The target was the bacterial heat shock protein HspQ: MIDQIAPPDIVETKFSIGDVVRHRIFDFRGVVFDIDPVFANSEEWYQSIPEPVRPAKDQPFYHLFAENAESSYIAYVSQQNLLPDHQQGPINHPGIDAVFEGWDGDQYQLKRLMRQ

The starting binder was an antibody Fv: VH: QVQLVESGGGVVRPGRSLRLSCAASGFTLSSYAMNWVRQAPGKGLEWVAYINSSGSRKYYRDSVKGRFTISRDDSKNTLYLQMNSLRTEDTAVYYCARAPQVFFTPSPITMKEEVWGLGTTVTVSS VL: DIVMTQSPLSLSVTPGEPASISCRSSQSVYSGDGLNVVDWYLQKPGHSPQLLIYLYTARASGVPDRFSGSGSGTEYTLKISRVEAEDVGVYYCMQISEETRTFGQGTKLEIK

Structure prediction before any mutation:
């Protein structure tokens, strides 16, 4: 099937579902499981971000299964604050097995039923 | 209660080695980035070394690079600073510090505070 | 590589009056990323340092609102709207880049 969606007016996201990323400022990692093309959370949440790191709304925002040794959580992070981190291996998060088939050495592969 | 306790300081001659320890309690050390910061007598603060939570990234001030090594042992919940080829200008109180962390959850964002130890004294003299 | 220069190095203030401490970086904190990461610390006599301001404007937990931070590019300022006796100590700015952290030389605040 030839897809016409990517012609010149679409700004490509820097990351894809299954990519492992880290935050540029704060030390945590995650795997992308959903993408908003622009900010899609509440205004109350947006205003709770410390002003110096409050990102522009007109960029992709990523839903992450995020980890550190004490906890596993869901994070919501703007594109400008993410860096690739696949070289540091997979993510330990209980949500991964519901969405992904496994880690292939570079990224997570979506389960067949989750592909659209 | 969150706490950091440094140990291993002492008086040594130039060219010798020391290993500083920083024992963490009340939190899991490997969940946080950590720093060593020093302060010479009567002087200001000087950053020494950094290690990220996984241990995959380590950074050093230029004057200690190649001589000092930051590391940790997660089974002991302890951070280390191996100091080799010590010089008189390394004389200082050495602090370990837990970097602050922000969790960007979809509910209210939360923060874990920076924590400092009380310091351990290293004196390098002939 | 980045040098943080504080001014003044010493400050004597009457209780109840304002104080202002500036910190200048030798290079702009990398603006291509859109983030300035400058923190402010207070070291009270005989104590370990404590974080006052992170990300150049955000107050750390428990820090009174008489403390405020501001700045852009190469110039950063810590203000105390009304100085109290408990504010005595040495104030440090610190820049954070990915690979380095650099403290300013410190500003000693005393009560007149």
């Amino acid at each position: 099937m030839i897809d016409q969606i990517a012609p010149p007016d679409i700004v490509e996201t820097k990351f894809s579902i299954g990519d492992v990323v880290r935050h540029r400022i704060f030390d945590f990692r995650g795997v992308v499981f959903d993408i908003d093309p622009v900010f899609a959370n509440s205004e109350e949440w947006y205003q709770s971000i410390p002003e110096p790191v409050r990102p522009a709304k007109d960029q992709p925002f990523y839903h992450l299964f995020a980890e550190n040794a004490e906890s596993s959580y869901i994070a919501y992070v703007s594109q400008q604050n993410l860096l690739p981190d696949h070289q540091q291996g997979p993510i330990n998060h209980p949500g991964i097995d519901a969405v992904f088939e496994g880690w292939d050495g570079d990224q997570y592969q979506l389960k067949r039923l989750m592909r659209q | 209660q969150v706490q950091l306790v440094e140990s291993g300081g002492g008086v040594v001659r130039p060219g010798r080695s020391l290993r500083l320890s920083c024992a963490a309690s009340g939190f899991t050390l490997s969940s946080y980035a950590m720093n060593w910061v020093r302060q010479a007598p009567g002087k200001g603060l000087e950053w020494v070394a950094y290690i990220n939570s996984s241990g995959s990234r380590k950074y050093y001030r230029d004057s200690v690079k190649g001589r000092f090594t930051i590391s940790r042992d997660d089974s002991k919940n302890t951070l280390y600073l191996q100091m080799n080829s010590l010089r008189t200008e390394d004389t200082a109180v050495y602090y370990c510090a837990r970097a602050p962390q922000v969790f960007f959850t979809p509910s209210p964002i939360t923060m874990k505070e920076e924590v400092w130890g009380l310091g351990t004294t290293v004196t390098v003299s002939s | 590589d980045i040098v943080m220069t504080q001014s003044p190095l010493s400050l004597s203030v009457t209780p109840g009056e304002p104080a202002s401490i500036s910190c200048r970086s030798s290079q702009s904190v990398y603006s291509g990323d859109g983030l300035n990461v400058v923190d402010w610390y207070l070291q009270k006599p005989g104590h370990s340092p404590q974080l006052l301001i992170y990300l150049y404007t955000a107050r750390a937990s428990g820090v009174p609102d008489r403390f405020s931070g501001s700045g852009s590019g190469t110039e950063y300022t810590l203000k105390i709207s009304r100085v109290e006796a408990e504010d005595v100590g040495v104030y440090y700015c610190m820049q954070i880049s990915e690979e380095t952290r650099t403290f300013g030389q410190g500003t000693k605040l005393e009560i007149k």

Residues were numbered sequentially along each chain. The site on HspQ included a hydrophobic patch (I25, F26, F28) bordered by R22, R24 and D27, a helix and loop spanning W45 to V53, and a strand-and-turn segment from N68 to Y76. All structures and all changes in binding described here were computed, not measured. Each variant was built on and compared with the working design, the best design up to that point.

## Variant 1

With light-chain L35I, the variant roughly matched the starting design in predicted binding and was not kept. The isoleucine rested against target V53, but the starting complex was too uncertain for a comparison of contacts.

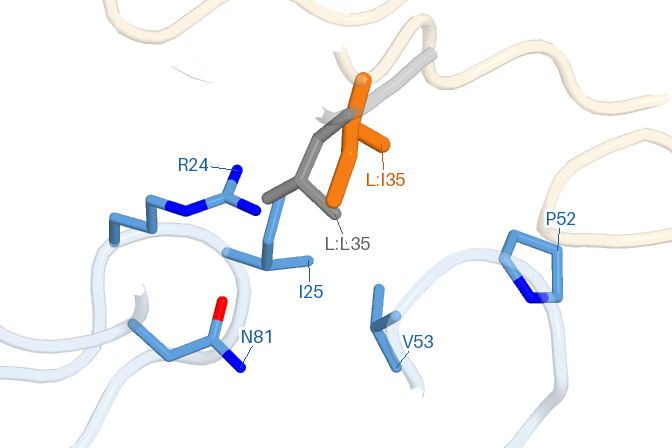
Light-chain L35I (old side chain gray, new orange) with target R24, I25 and V53 (blue). Only one of the repeated predictions is pictured each time, with dashes for its possible hydrogen bonds; the discussion ignores those that don't recur across predictions.

## Variant 2

Light-chain Y56F made the Fv a far better predicted binder and entered the working design. Whereas the tyrosine version could not be placed reliably, this CDR-L2 phenylalanine packed against target P52 and V53. Only a hydroxyl was removed, suggesting that this nonpolar surface accommodated a polar ring tip poorly.

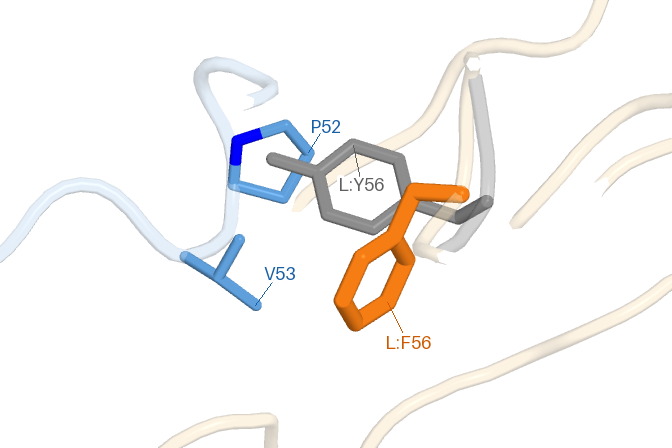
Light-chain Y56F beside target P52 and V53, with the old binder superposed on the new pose.

## Variant 3

Under heavy-chain S31Y with light-chain L55I and F56A, predicted affinity went down. The tyrosine retained contact with target A69 and E70, and the isoleucine added V53 to F26 and P50. The alanine reached target P52 but no longer V53. Losing the ring plausibly contributed, although it was not tested alone.

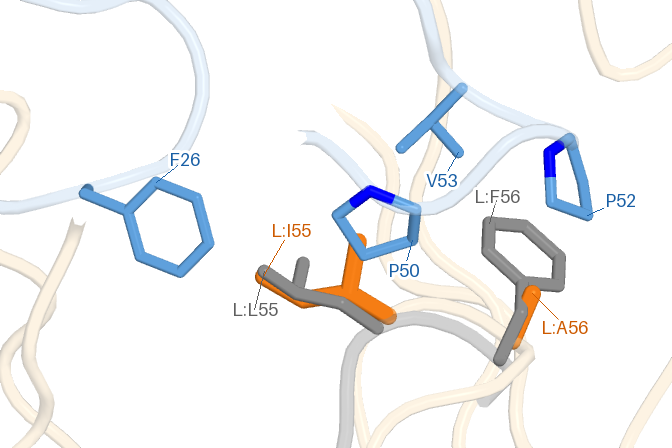
Light-chain L55I and F56A with target F26, P50, P52 and V53.

## Variant 4

The heavy-chain P106I variant ranked about level with the working design for predicted binding and was not adopted. This CDR-H3 position still packed against target I74 and exchanged a backbone hydrogen bond to N41 for one to I74, possibly an even trade.

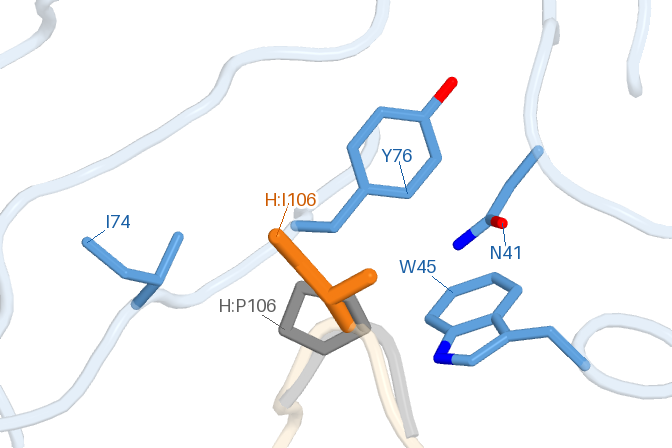
Heavy-chain P106I with target N41, W45 and I74.

## Variant 5

Heavy-chain S56T with light-chain E98L underperformed the working design in predicted binding. The threonine gained a hydrogen bond to target Q88. The leucine stayed against target R24 but could not reproduce the glutamate's salt bridge, a loss that may have outweighed the gain.

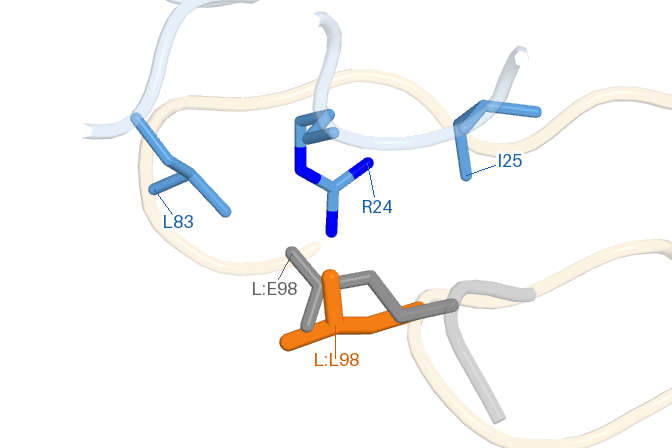
Light-chain E98L with target R24, I25 and L83.

## Variant 6

Heavy-chain Q101F and V102D made the Fv a poorer predicted binder. The glutamine had hydrogen-bonded to target N68, whereas the phenylalanine found no stable partner. The aspartate put a charge against target F26, where valine had offered a nonpolar surface. Either change could have been responsible.

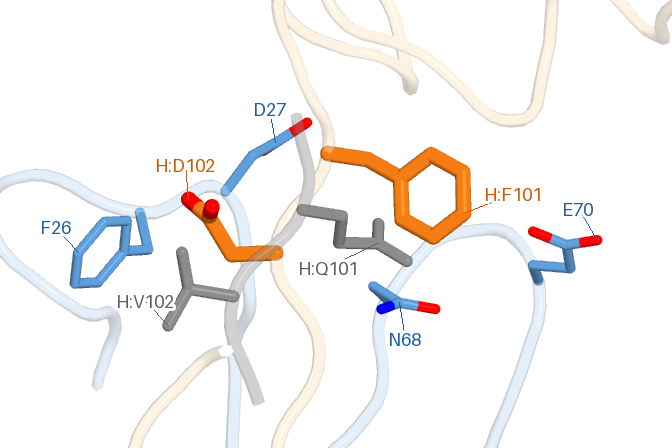
Heavy-chain Q101F and V102D with target F26, D27 and N68.

## Variant 7

With light-chain Y30F and E98R, computed affinity fell. Removing the tyrosine hydroxyl eliminated hydrogen bonds to target Q80 and the V53 backbone. The arginine gave up the salt bridge to target R24 and brought a like charge near R22. Both changes were plausibly unfavorable.

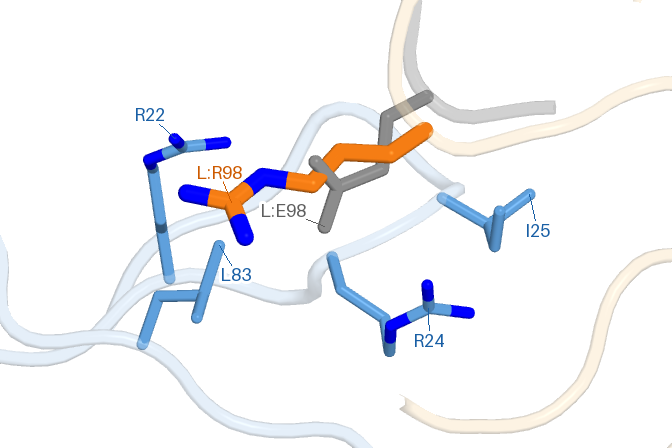
Light-chain E98R with target R22, R24 and L83.

## Variant 8

The light-chain G34L and E98R variant ranked far below the working design for predicted binding. The glycine had only grazed target R24, while the glutamate had paired with its charge. No reliable complex emerged, so charge repulsion and strain from replacing a flexible glycine remained conjectures.

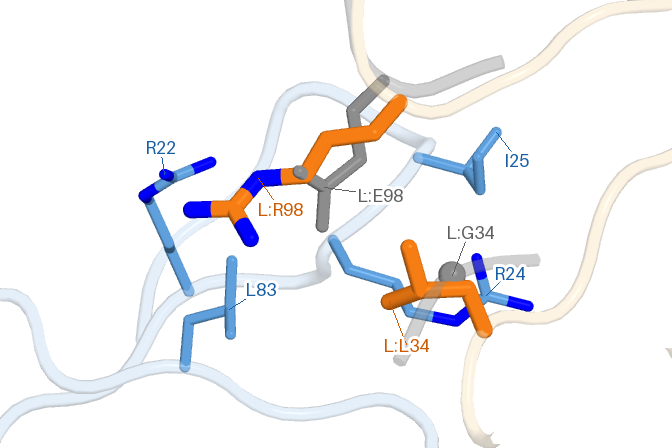
Light-chain G34L and E98R with target R22, R24 and I25.

## Variant 9

Light-chain L55K fell short of the working design in modelled binding. The leucine had packed against target F26 and P50, but the lysine merely brushed P50 and V53. A charged side chain apparently suited this hydrophobic surface less well.

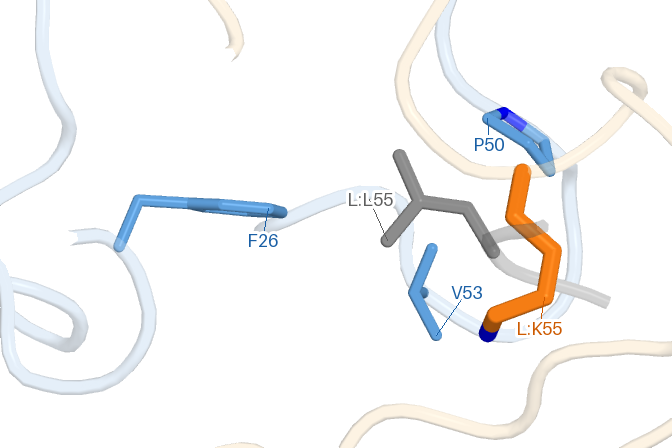
Light-chain L55K with target F26, P50 and V53.

## Variant 10

Heavy-chain S53K and F104M gave a weaker predicted binder. The lysine still contacted target D27 but lost the serine's hydrogen bond to its side chain. The methionine preserved packing against target F26 and F28, but not H23. The two effects could not be separated.

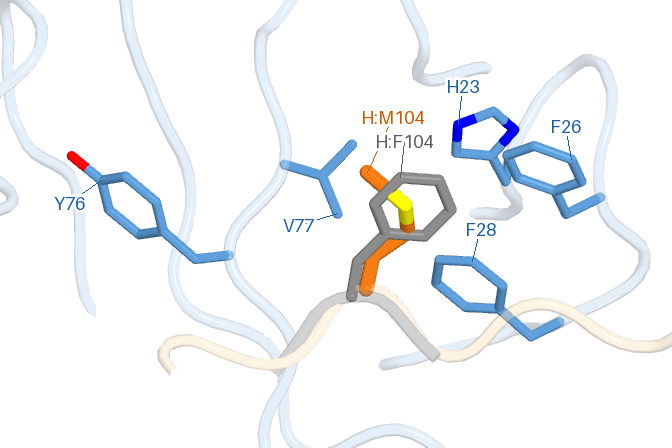
Heavy-chain F104M with target H23, F26 and F28.

## Variant 11

Under heavy-chain P108G with light-chain V29P and A58K, predicted affinity rose sharply, and all three were carried forward. Where alanine had scarcely reached target P50, the lysine packed against it and hydrogen-bonded to the S48 backbone. The proline kept the valine's contact with target P52, and the glycine remained peripheral. The lysine's contacts and altered loop flexibility may both have helped, but no substitution was isolated.

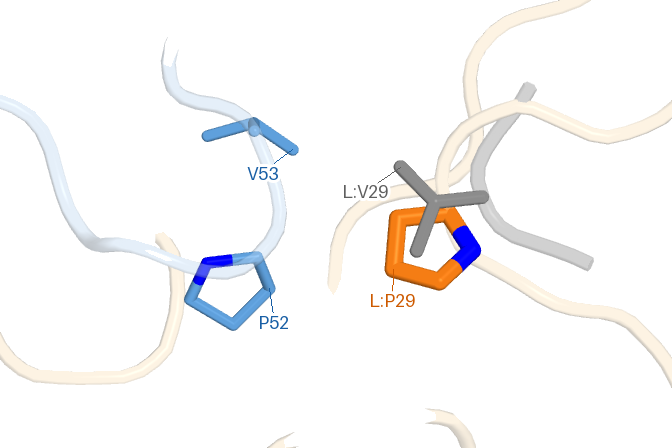
Light-chain V29P with target P52 and V53.

## Variant 12

Against the new working design, heavy-chain S31M with K112S ranked lower for predicted binding. The methionine still lay against target A69 and E70 but lacked the earlier backbone hydrogen bond to A69, a possible cause. Shortening the lysine removed a marginal contact with target E70.

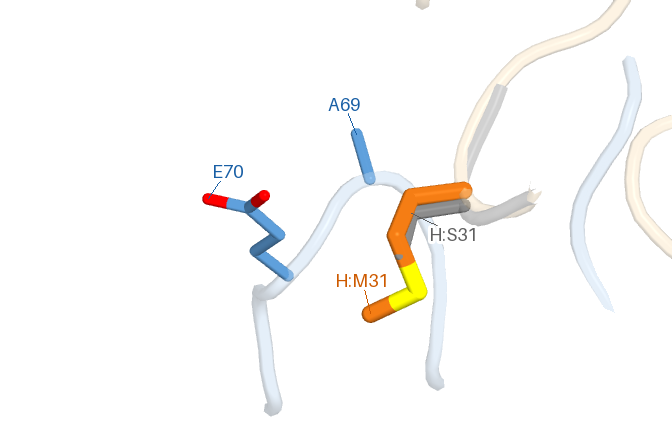
Heavy-chain S31M with target A69 and E70.

## Variant 13

Heavy-chain T105V with light-chain N36L outperformed the working design in predicted binding, and both were retained. The valine preserved a backbone hydrogen bond to target W45, and the leucine, like the asparagine, only skimmed target V53. Both positions became less polar, but the contacts did not explain the gain.

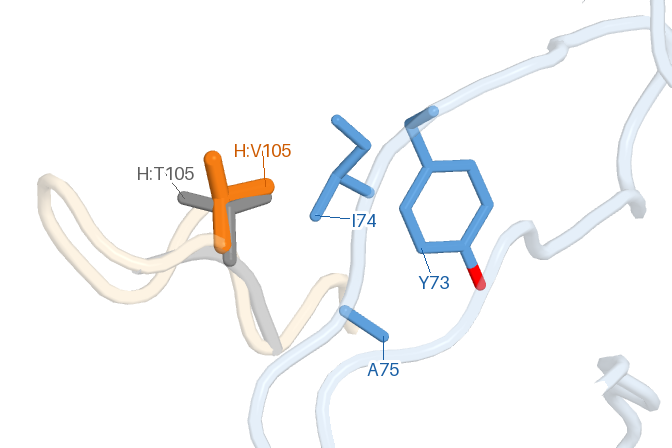
Heavy-chain T105V with target Y73, I74 and A75.

## Variant 14

Heavy-chain I109D made the Fv a far poorer predicted binder. The isoleucine had packed against target I49, whereas the aspartate made no lasting contact. Because a carboxylate is costly to remove from water, this single substitution suggested a need for a hydrophobic side chain here.

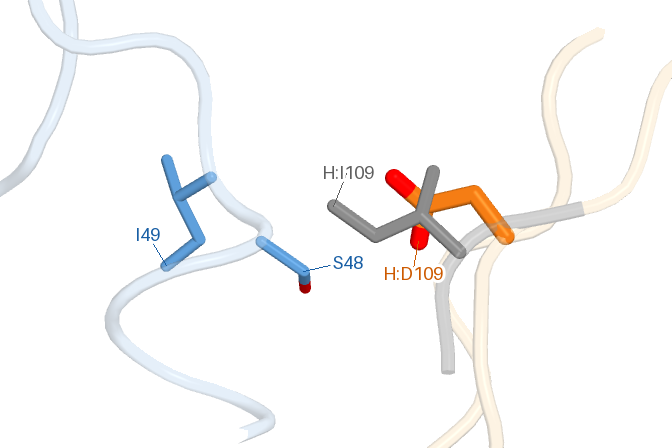
Heavy-chain I109D with target S48 and I49.

## Variant 15

With light-chain Y30E, L35Q and K58S, computed affinity dropped steeply. The glutamate lost the tyrosine's hydrogen bonds to target V53, Q80 and N81. The glutamine touched target R24 but no longer I25 or V53, and the serine lost the bond to S48. These losses probably combined, in unknown proportions.

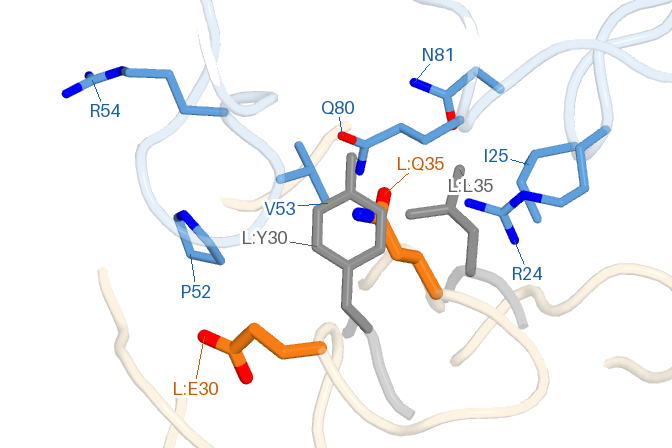
Light-chain Y30E and L35Q with target I25, V53, Q80 and N81.

## Variant 16

The heavy-chain F103G variant ranked below the working design for predicted binding. The ring had covered target A69, S71 and Y73, while glycine made only glancing contact with F28 and Y73. Lost packing and a looser CDR-H3 were plausible causes.

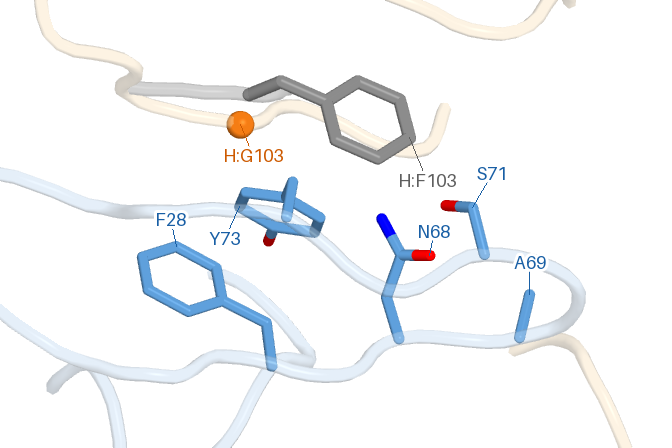
Heavy-chain F103G with target A69, S71 and Y73.

## Variant 17

Heavy-chain P106D with light-chain L35I trailed the working design in predicted binding. Both positions kept their partners, and the aspartate added a backbone bond to target I74, but hydrogen bonds to target A69 and E70 were lost elsewhere. Since L35I and P106I had each been about neutral in earlier backgrounds, the new charge was a tentative explanation.

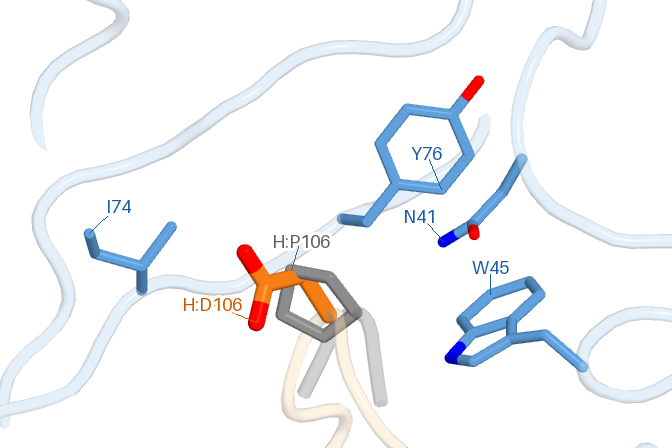
Heavy-chain P106D with target N41, W45 and I74.

## Final design

Variant 13 was the best overall, far above the start in predicted binding. It carried heavy-chain T105V and P108G and light-chain V29P, N36L, Y56F and A58K.

Its sequence was: VH: QVQLVESGGGVVRPGRSLRLSCAASGFTLSSYAMNWVRQAPGKGLEWVAYINSSGSRKYYRDSVKGRFTISRDDSKNTLYLQMNSLRTEDTAVYYCARAPQVFFVPSGITMKEEVWGLGTTVTVSS VL: DIVMTQSPLSLSVTPGEPASISCRSSQSPYSGDGLLVVDWYLQKPGHSPQLLIYLFTKRASGVPDRFSGSGSGTEYTLKISRVEAEDVGVYYCMQISEETRTFGQGTKLEIK

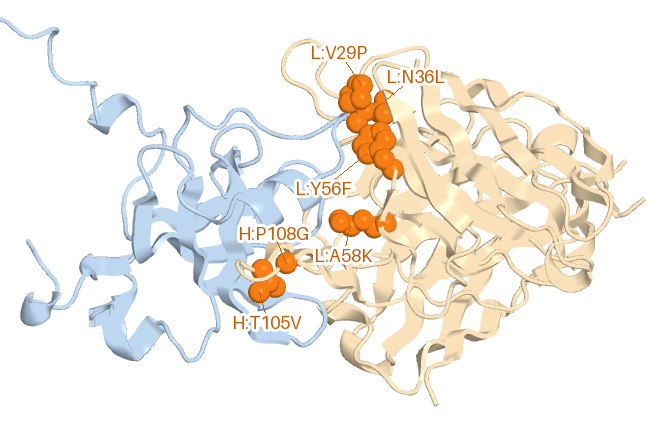
The final complex, with the target pale blue, the binder pale orange and side chains differing from the start as orange spheres.

The predictions favored a nonpolar center. Light-chain F56 covered target P50, P52 and V53, heavy-chain I109 met target I49, and heavy-chain F103 lay against target A69, S71 and Y73. Light-chain L55 and heavy-chain V102 and F104 surrounded target F26.

Around this center they favored complementary polar groups, although that evidence came from combined substitutions. Light-chain Y30 bonded to target V53, Q80 and N81, light-chain K58 to target S48, and heavy-chain S53 to target D27, while acidic light-chain E98 paired with target R22. The predictions disfavored charges against the hydrophobic surfaces, a hydroxyl on the ring at light-chain position 56, removal of contacting aromatic rings, and loss or reversal of the negative charge facing target R22 and R24.